# Exploring a minibinder against CrdC

The target is protein CrdC from Archangium gephyra.

Target sequence: MATGSRSITGMLLCRAGHQRVAFSAHEVATIESPGTFGGLAGSACQAFGAATGAERILVAASGEAVGVDALEIDSEPHTVLPAPTVLERVAGGSLRGFVQLRGGLWPLMSLVEFGRFLAPGAREAA

Starting minibinder: SEEEEEEEELEEEIELIKIEIEMIKATKKMIESIFENLIKSASSKEKKKIYARMLKRWKKLLDEELEKLEKKLKKLEKKQ

The predicted pose of the binder on its target:
Amino acid sequence: MATGSRSITGMLLCRAGHQRVAFSAHEVATIESPGTFGGLAGSACQAFGAATGAERILVAASGEAVGVDALEIDSEPHTVLPAPTVLERVAGGSLRGFVQLRGGLWPLMSLVEFGRFLAPGAREAA
Amino acid sequence: SEEEEEEEELEEEIELIKIEIEMIKATKKMIESIFENLIKSASSKEKKKIYARMLKRWKKLLDEELEKLEKKLKKLEKKQ
């Protein structure tokens, strides 16, 4: 097999407000609800437009957290399409590429990098 | 034939540019949503102004790239 192929197996297909986004399941240490999550995750939910807070909180092992409205597990292998270079300038490490699913393009996001971007201290530094 | 190969290469180039355009459009929508919500929820007028300035810069960058790609696509489609 060619070692240069880029693929992913194990994704969480998420909805946050009107946005559909995917995360690597490998980055997700726990999935929690707002009632059980004791960490600092509340600020992440607002960026996706959750009016009352997220229904699910994705938490990385390193502690970064992103709230989403819904999620579905996808266990099949998918090809990761590289993002055009201009998108690296805008989204940095938060956008890993795209996957084609259900007739559309889903941004594949880094939970750790996107969670860091959404943290309150990071927004002040921008 | 060479003519058939040239037509296939042109079709592939067109498809790659279309996918690139769709990726940029999808990212632009996502960035607009995130920053509009950050602006709405910001605690101060200074933070709102900072977020609005960032959004404006990034929309301009992405719109300029979209314009270039759409012009390139139009030229290639005329060769078909």

All structures and outcomes here are computational predictions, assessed at the binding interface rather than measured.

## 1. What do E20D and E65R do to the starting design?

Prediction: Predicted affinity is about the same, so the starting design remains the current lead. In the binder's first helix, the shorter Asp20 still meets target Pro84. In its second helix, Arg65 lies against target Val86, as Glu65 did. Both partners are nonpolar, which may explain why neither shortening one side chain nor reversing the other's charge matters much.

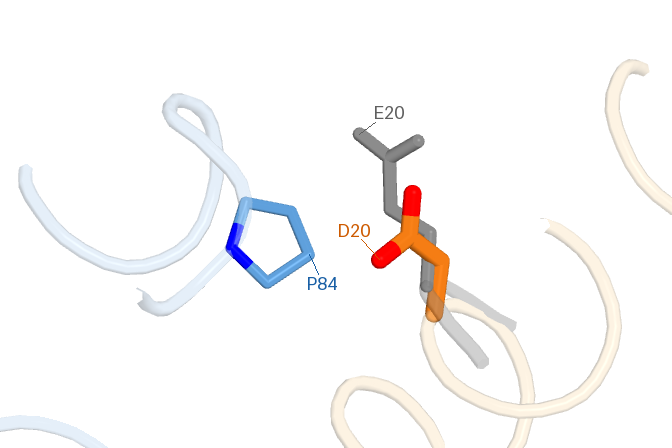
E20D beside target Pro84, with the old side chain gray, the new one orange and the target blue. Each close-up shows one of several predicted models, with close polar atoms joined by dashes; the description keeps to bonds found in a majority of the models.

## 2. How does the binder fare with K47R and L62F?

Prediction: It is a poorer predicted binder, and both second-helix mutations are dropped. Arg47 loses lysine's faint contact with target Glu124. Phe62 keeps target Val90 but trades Val86 for Leu87, while binder Leu61 loses target Val86 and Arg89. The larger ring may disturb the fit of its neighbour, though the two mutations cannot be judged separately.

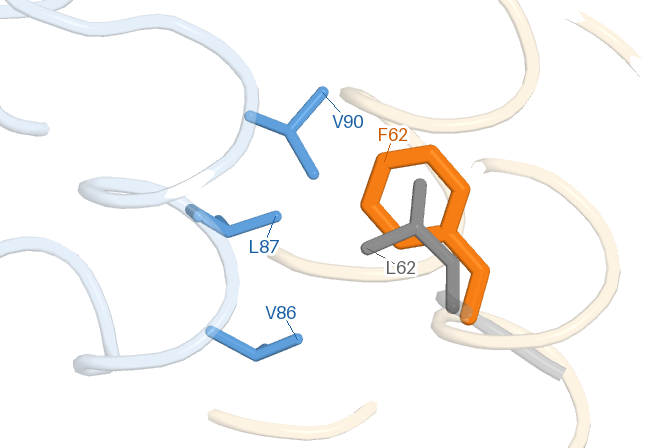
L62F with target Val86, Leu87 and Val90.

## 3. What follows from I31F, S33A and S41R?

Prediction: Predicted affinity hardly moves, and the current lead stays. Along the binder's first helix, Phe31 leaves target Val90 for Ala91 and Phe117. Ala33 meets target Phe48, whereas serine only grazed Ala47, and Arg41 newly brushes target Gln46. Binder Leu61 loses target Arg89. The gains and losses appear to balance.

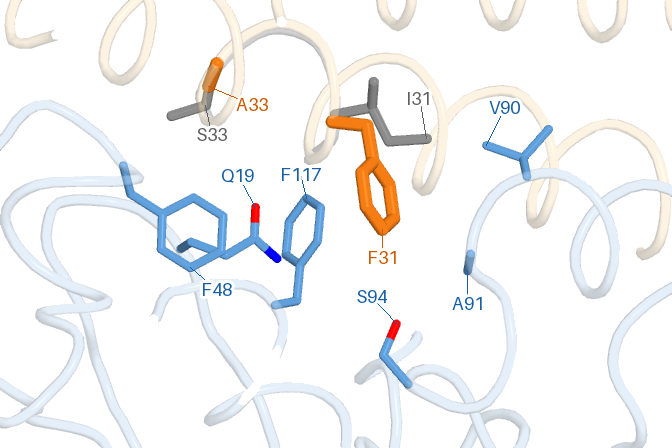
I31F and S33A with target residues including Phe48, Val90, Ala91 and Phe117.

## 4. What happens with M30F and S41R?

Prediction: Predicted affinity decreases sharply, and the variant is discarded. Binder Met30 lies against target Gln19 and Pro107, but Phe30 meets Phe48, Met109 and Phe114 instead. Binder Asn37 also loses its hydrogen bond to the backbone of target Ala47. Arg41 skims target Gln46, just as in the previous, neutral variant. M30F is therefore the likelier cause, perhaps because a rigid ring cannot follow the path of flexible methionine.

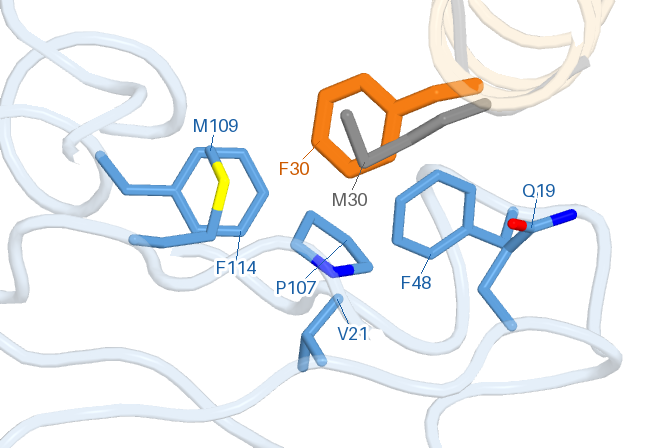
M30F with target residues including Gln19, Phe48, Pro107, Met109 and Phe114.

## 5. What is the effect of M23L and F35I?

Prediction: The variant is a far poorer predicted binder, so neither first-helix mutation is kept. Leu23 retains target Leu81 and Phe98 but exchanges Pro84 for Leu105. Ile35 still touches target Phe117, and binder Leu61 loses target Arg89. Branched leucine may fit less well than methionine, or the loss of an aromatic partner for target Phe117 may be costly. The contacts alone do not explain so large a drop.

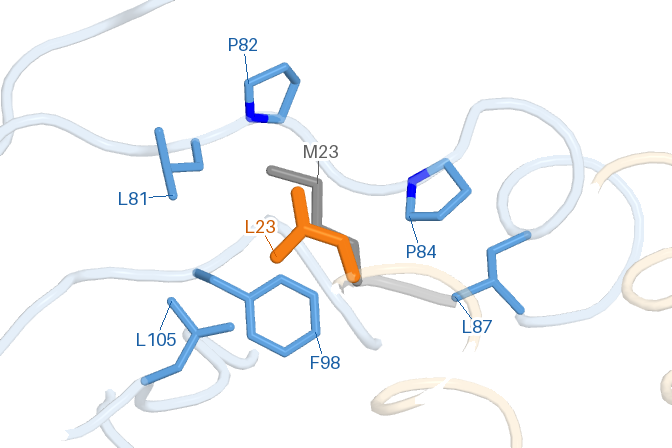
M23L with target residues including Leu81, Pro84, Phe98 and Leu105.

## 6. How do M23F and L61Y compare with the current lead?

Prediction: Predicted affinity is much lower, and the lead is unchanged. In the lead, binder Met23 meets target Leu81, Pro84 and Phe98, while binder Leu61 meets target Val86 and Arg89. The variant cannot be placed reliably on CrdC, so its contacts are unknown. Adding a bulky ring to each helix may crowd the interface.

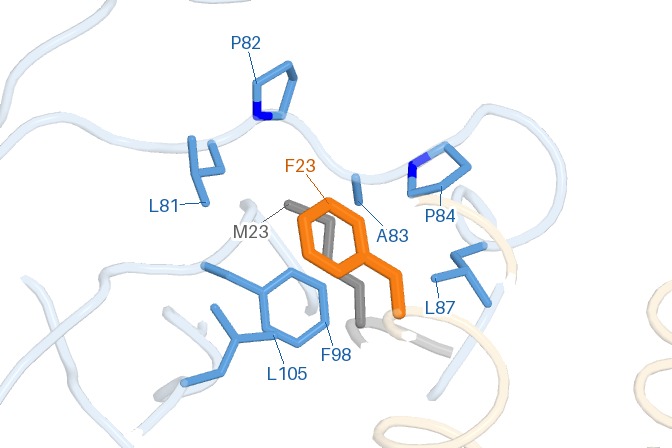
M23F with target residues including Leu81, Pro84 and Phe98.

## 7. What comes of L16W and L38F?

Prediction: Predicted affinity increases, and this variant becomes the current lead. Binder Leu16 had no lasting target contact, whereas Trp16 reaches target Leu81 and Pro82. Further along the first helix, Phe38 keeps target Arg123 and adds Phe117. Binder Ser43 also gains a hydrogen bond to target Glu124. Both larger rings plausibly bury more nonpolar surface, but their separate contributions are unknown.

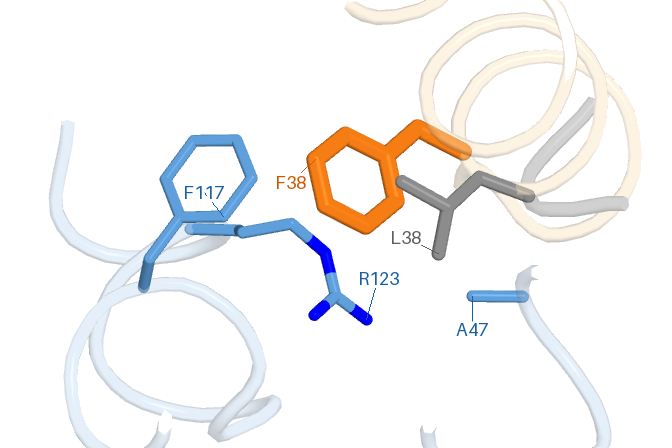
L38F with target Ala47, Phe117 and Arg123.

## 8. What do T27V and E77Q change?

Prediction: Predicted affinity stays level, and neither mutation is carried forward. Val27, in the binder's first helix, touches target Leu87 as the similarly shaped threonine did, suggesting that the hydroxyl is dispensable. Position 77, near the end of the second helix, makes no consistent target contact as either glutamate or glutamine.

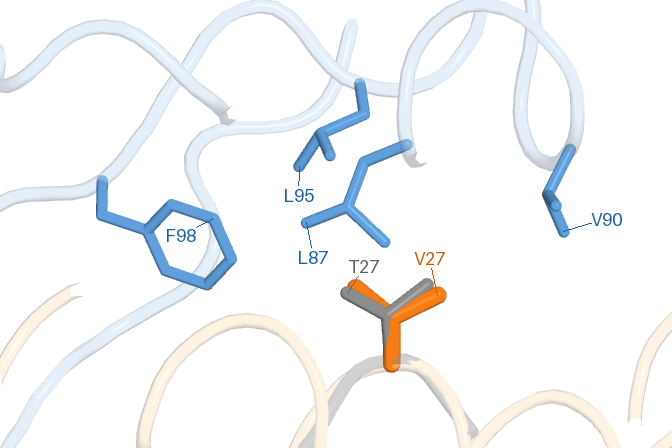
T27V with target Leu87, Val90, Leu95 and Phe98.

## 9. How does the lead respond to M30P, I34E and K47R?

Prediction: Predicted affinity decreases greatly, and the variant is set aside. In the lead, binder Met30 contacts target Gln19, Phe48 and Pro107, and binder Ile34 sits among target Phe48, Phe114 and Phe117. Binder Lys47 forms a salt bridge with target Glu124 and a hydrogen bond to its backbone.

No dependable binding arrangement emerges for the variant. Proline tends to break helices, and burying glutamate's charge among phenylalanines is costly, so either could be responsible.

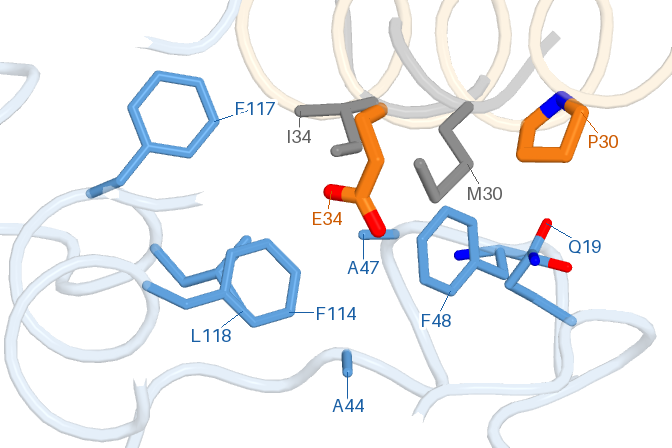
M30P and I34E, overlaid on the earlier design's pose, with target residues including Gln19, Phe48, Phe114 and Phe117.

## 10. What results from N37S and F38W?

Prediction: The variant is a comparable predicted binder, and the lead stands. Ser37 keeps the contact with target Ala47, and Trp38 meets target Phe117 and Arg123 as phenylalanine did. Binder Phe35, however, loses target Phe117, and binder Ser43 loses its hydrogen bond to target Glu124. There seems to be room for the larger ring, but it finds no new partner.

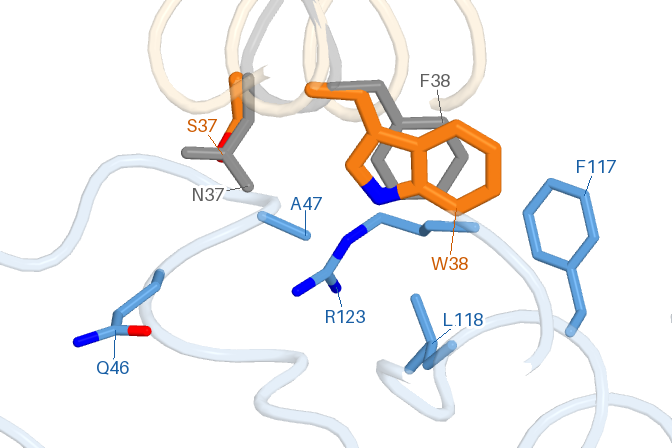
N37S and F38W with target residues including Ala47, Phe117 and Arg123.

## 11. What happens with E3K, T27V and K47M?

Prediction: Predicted affinity is essentially unchanged, so the lead is retained. Binder position 3 stays out of the interface, and Val27 again meets target Leu87. Met47 touches target Glu124 but cannot form lysine's salt bridge, and the hydrogen bond goes too. Elsewhere, binder Met30 gains target Met109, while binder Ile34 and Asn37 gain hydrogen bonds to the target backbone at Ala47 and Gln46, respectively. These gains may offset the loss, or the salt bridge may contribute little.

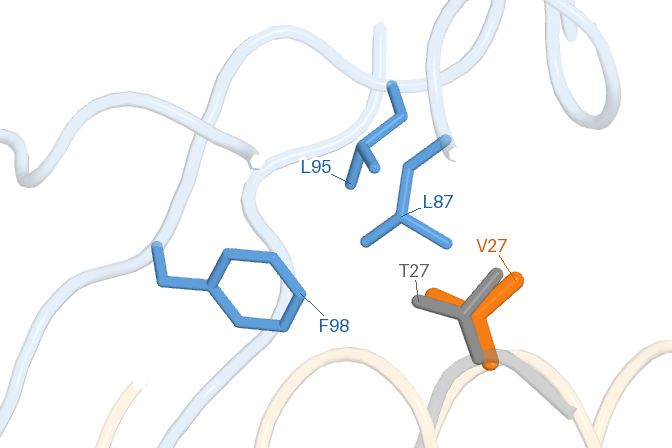
T27V with target Leu87, Leu95 and Phe98.

## 12. What if E20Q accompanies K47M?

Prediction: Predicted affinity is again similar, and neither mutation is adopted. Gln20 preserves the contact with target Pro84 without a negative charge. Met47 now has no stable partner, so all of lysine's interactions with target Glu124 are gone. With no new contacts to compensate, this suggests that the salt bridge adds little, as is common for charge pairs exposed to water.

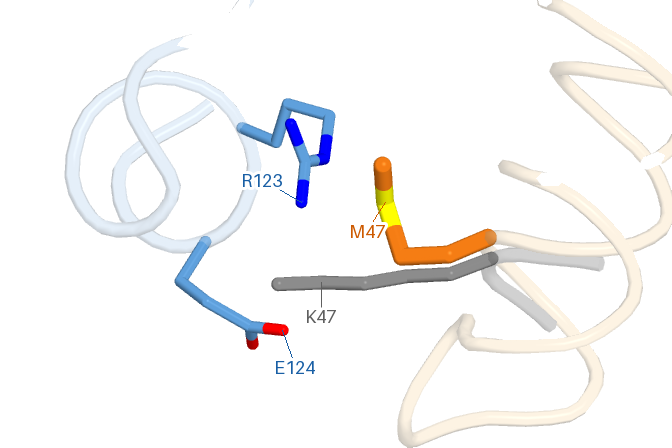
K47M with target Arg123 and Glu124.

## 13. What do A26L, A42T and W58R do together?

Prediction: The variant is a better predicted binder and takes over as the current lead. In the first helix, Leu26 reaches target Leu105 and Pro107, where alanine made no lasting contact. In the second, Arg58 keeps tryptophan's contact with target Val90 and adds a hydrogen bond to its backbone. Loop position 42 remains unengaged. Binder Leu61 gains target Val90, while binder Ser43 loses its hydrogen bond to target Glu124.

Both the added nonpolar contact and the new hydrogen bond could help, though no variant isolates either.

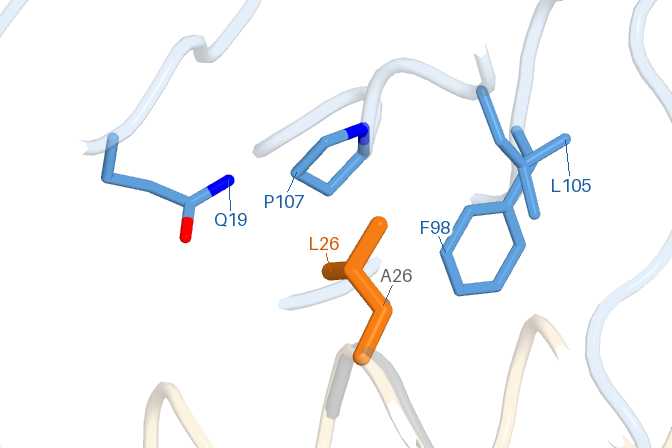
A26L with target Gln19, Phe98, Leu105 and Pro107.

## 14. How does a variant with I24T, N37Y and E65L fare?

Prediction: Predicted affinity holds steady, and the lead does not change. Binder Ile24 touches target Pro84, Val86 and Leu87, but the smaller, polar Thr24 keeps only Leu87. Leu65 covers that same patch, where glutamate reached only Val86. Tyr37 retains target Ala47 and adds contact and a hydrogen bond with Gln46.

Binder Ile31, Ile34 and Leu61 gain target contacts, while binder Met23, Tyr51 and Leu62 lose some. The second helix may be making up for what the first gives away.

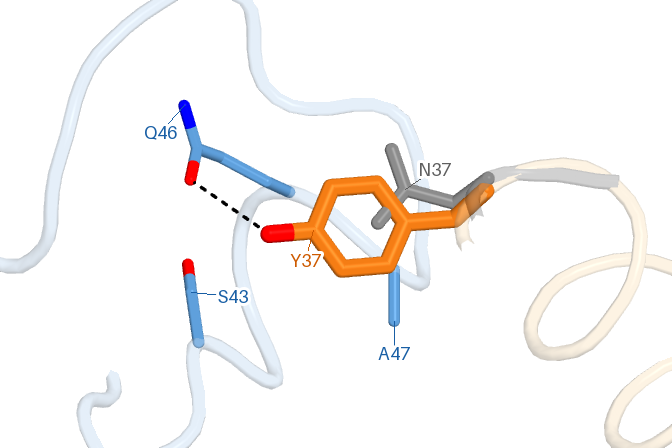
N37Y with target Ser43, Gln46 and Ala47.

## 15. What is the effect of E11L, N37Y and I39V?

Prediction: This is about as good a predicted binder as the lead, which stays in place. Binder positions 11 and 39 have no regular target partner before or after mutation. Tyr37 again touches target Ala47 and hydrogen-bonds to Gln46. The added bond brings no evident benefit, possibly because it merely replaces bonds to water.

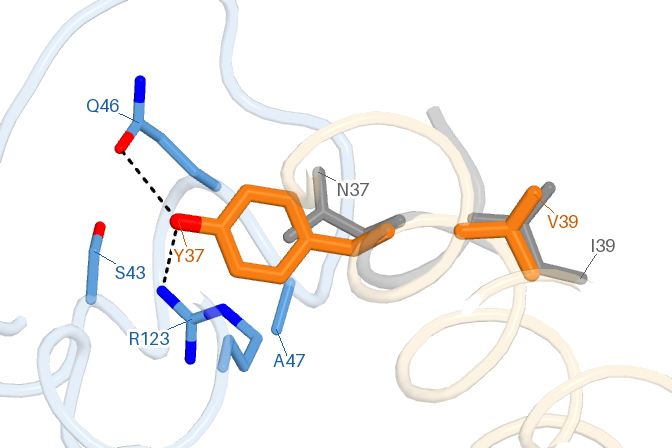
N37Y and I39V with target Ser43, Gln46, Ala47 and Arg123.

## 16. What about pairing N37Y with M54Q?

Prediction: Predicted affinity shows no clear change, and the pair is not kept. Tyr37 repeats its interactions with target Gln46 and Ala47. In the second helix, Gln54 reaches target Ala126, whereas methionine had no settled contact. That alanine ends the target chain and may be too mobile to offer much grip.

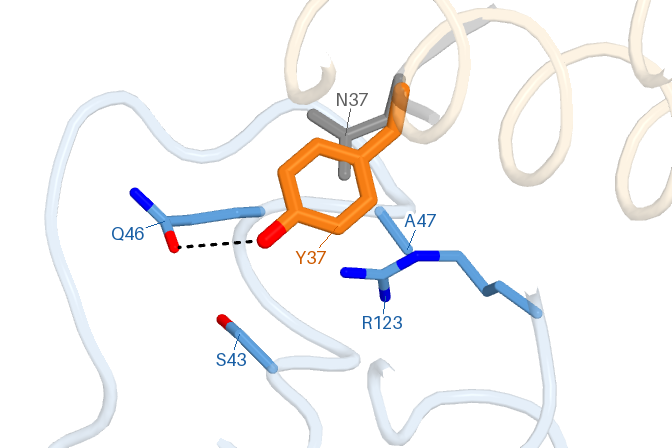
N37Y with target Ser43, Gln46, Ala47 and Arg123.

## 17. What follows when E20Q and T27V are combined?

Prediction: Predicted affinity is much the same, leaving the lead as it is. Gln20 stays against target Pro84, and Val27 adds target Phe98 to its contact with Leu87. Binder Met30 gains target Met109, but binder Trp16 loses target Leu81. As in the earlier variants that carry them, these conservative mutations appear tolerated without offering an advantage.

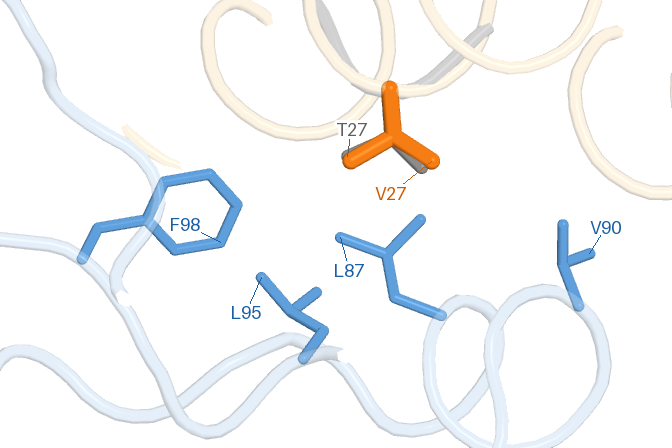
T27V with target Leu87, Val90, Leu95 and Phe98.

## 18. How do I31M and E32Q affect the lead?

Prediction: The variant is a similar predicted binder and is not taken forward. Met31 meets target Val90 as isoleucine did, and binder position 32 remains outside the interface. Binder Met30 picks up target Met109, while binder Tyr51 loses target Arg123. Together with the I31F variant, this suggests that position 31 accepts several hydrophobic shapes.

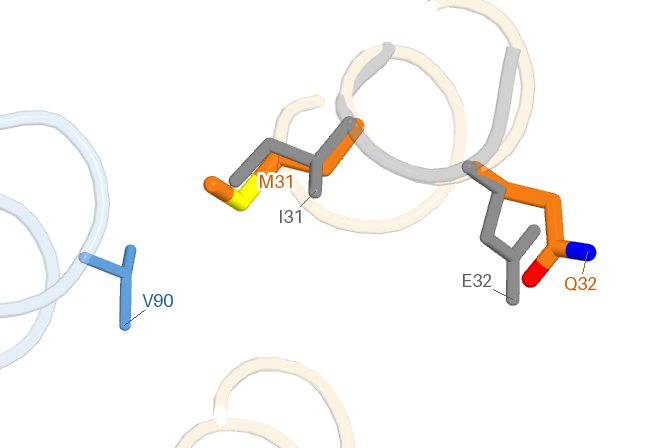
I31M and E32Q with target Val90.

## 19. What happens with M23F and R58Y?

Prediction: Predicted affinity is lower, and the lead is kept. Phe23 retains methionine's target partners, Leu81, Pro84, Phe98 and Leu105. Tyr58 still touches target Val90 but lacks arginine's hydrogen bond to its backbone, and binder Leu61 loses its contact with that valine. The losses around target Val90 are a plausible cause. However, M23F also appears in an earlier, poorer predicted binder and may share the responsibility.

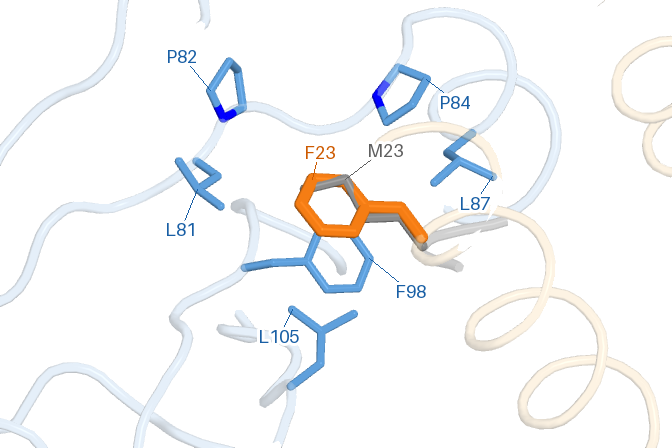
M23F with target residues including Leu81, Pro84, Phe98 and Leu105.

## Which design comes out best?

Variant 13 is the overall best and a far better predicted binder than the starting design. It carries L16W and L38F from variant 7, together with A26L, A42T and W58R.

Final sequence: SEEEEEEEELEEEIEWIKIEIEMIKLTKKMIESIFENFIKSTSSKEKKKIYARMLKRRKKLLDEELEKLEKKLKKLEKKQ

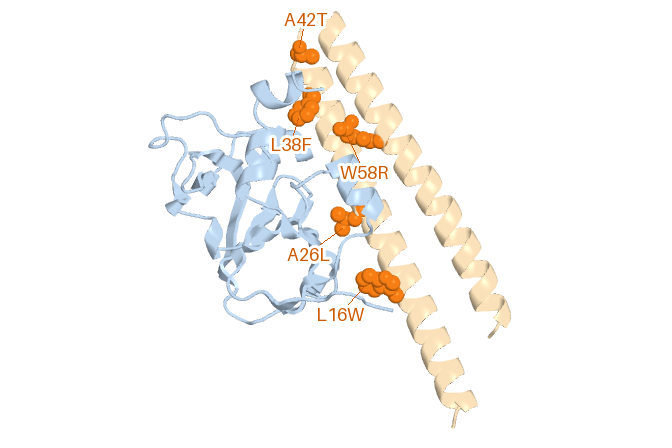
The final complex, with the target pale blue, the binder pale orange and the side chains that differ from the start as orange spheres.

## What does CrdC want from a binder?

The predictions favor a long hydrophobic face on the binder's first helix. Binder Trp16, Met23, Ile24 and Leu26 cover the target patch formed by Leu81, Pro82, Pro84, Leu87, Phe98, Leu105 and Pro107. Binder Met30, Ile34, Phe35 and Phe38 meet the target's aromatic group of Phe48, Phe114 and Phe117. Both increases in predicted affinity extend this face, with aromatic rings at 16 and 38 and leucine at 26, although always as combined mutations.

On the second helix, the predictions favor leucines at 61 and 62 against the target helix bearing Val86 and Val90, with an arginine at 58 that can hydrogen-bond to its backbone. Binder positions 20, 27, 31, 37 and 65 are more forgiving, and the salt bridge from binder Lys47 appears dispensable.

The predictions also favor keeping flexible methionine at 23 and 30, since every variant that replaces either has lower predicted affinity. They argue against proline within the first helix, a charge at 34, removal of the ring at 35, and aromatic rings at 61 or 62. Each of these cautions is an inference from variants with more than one mutation.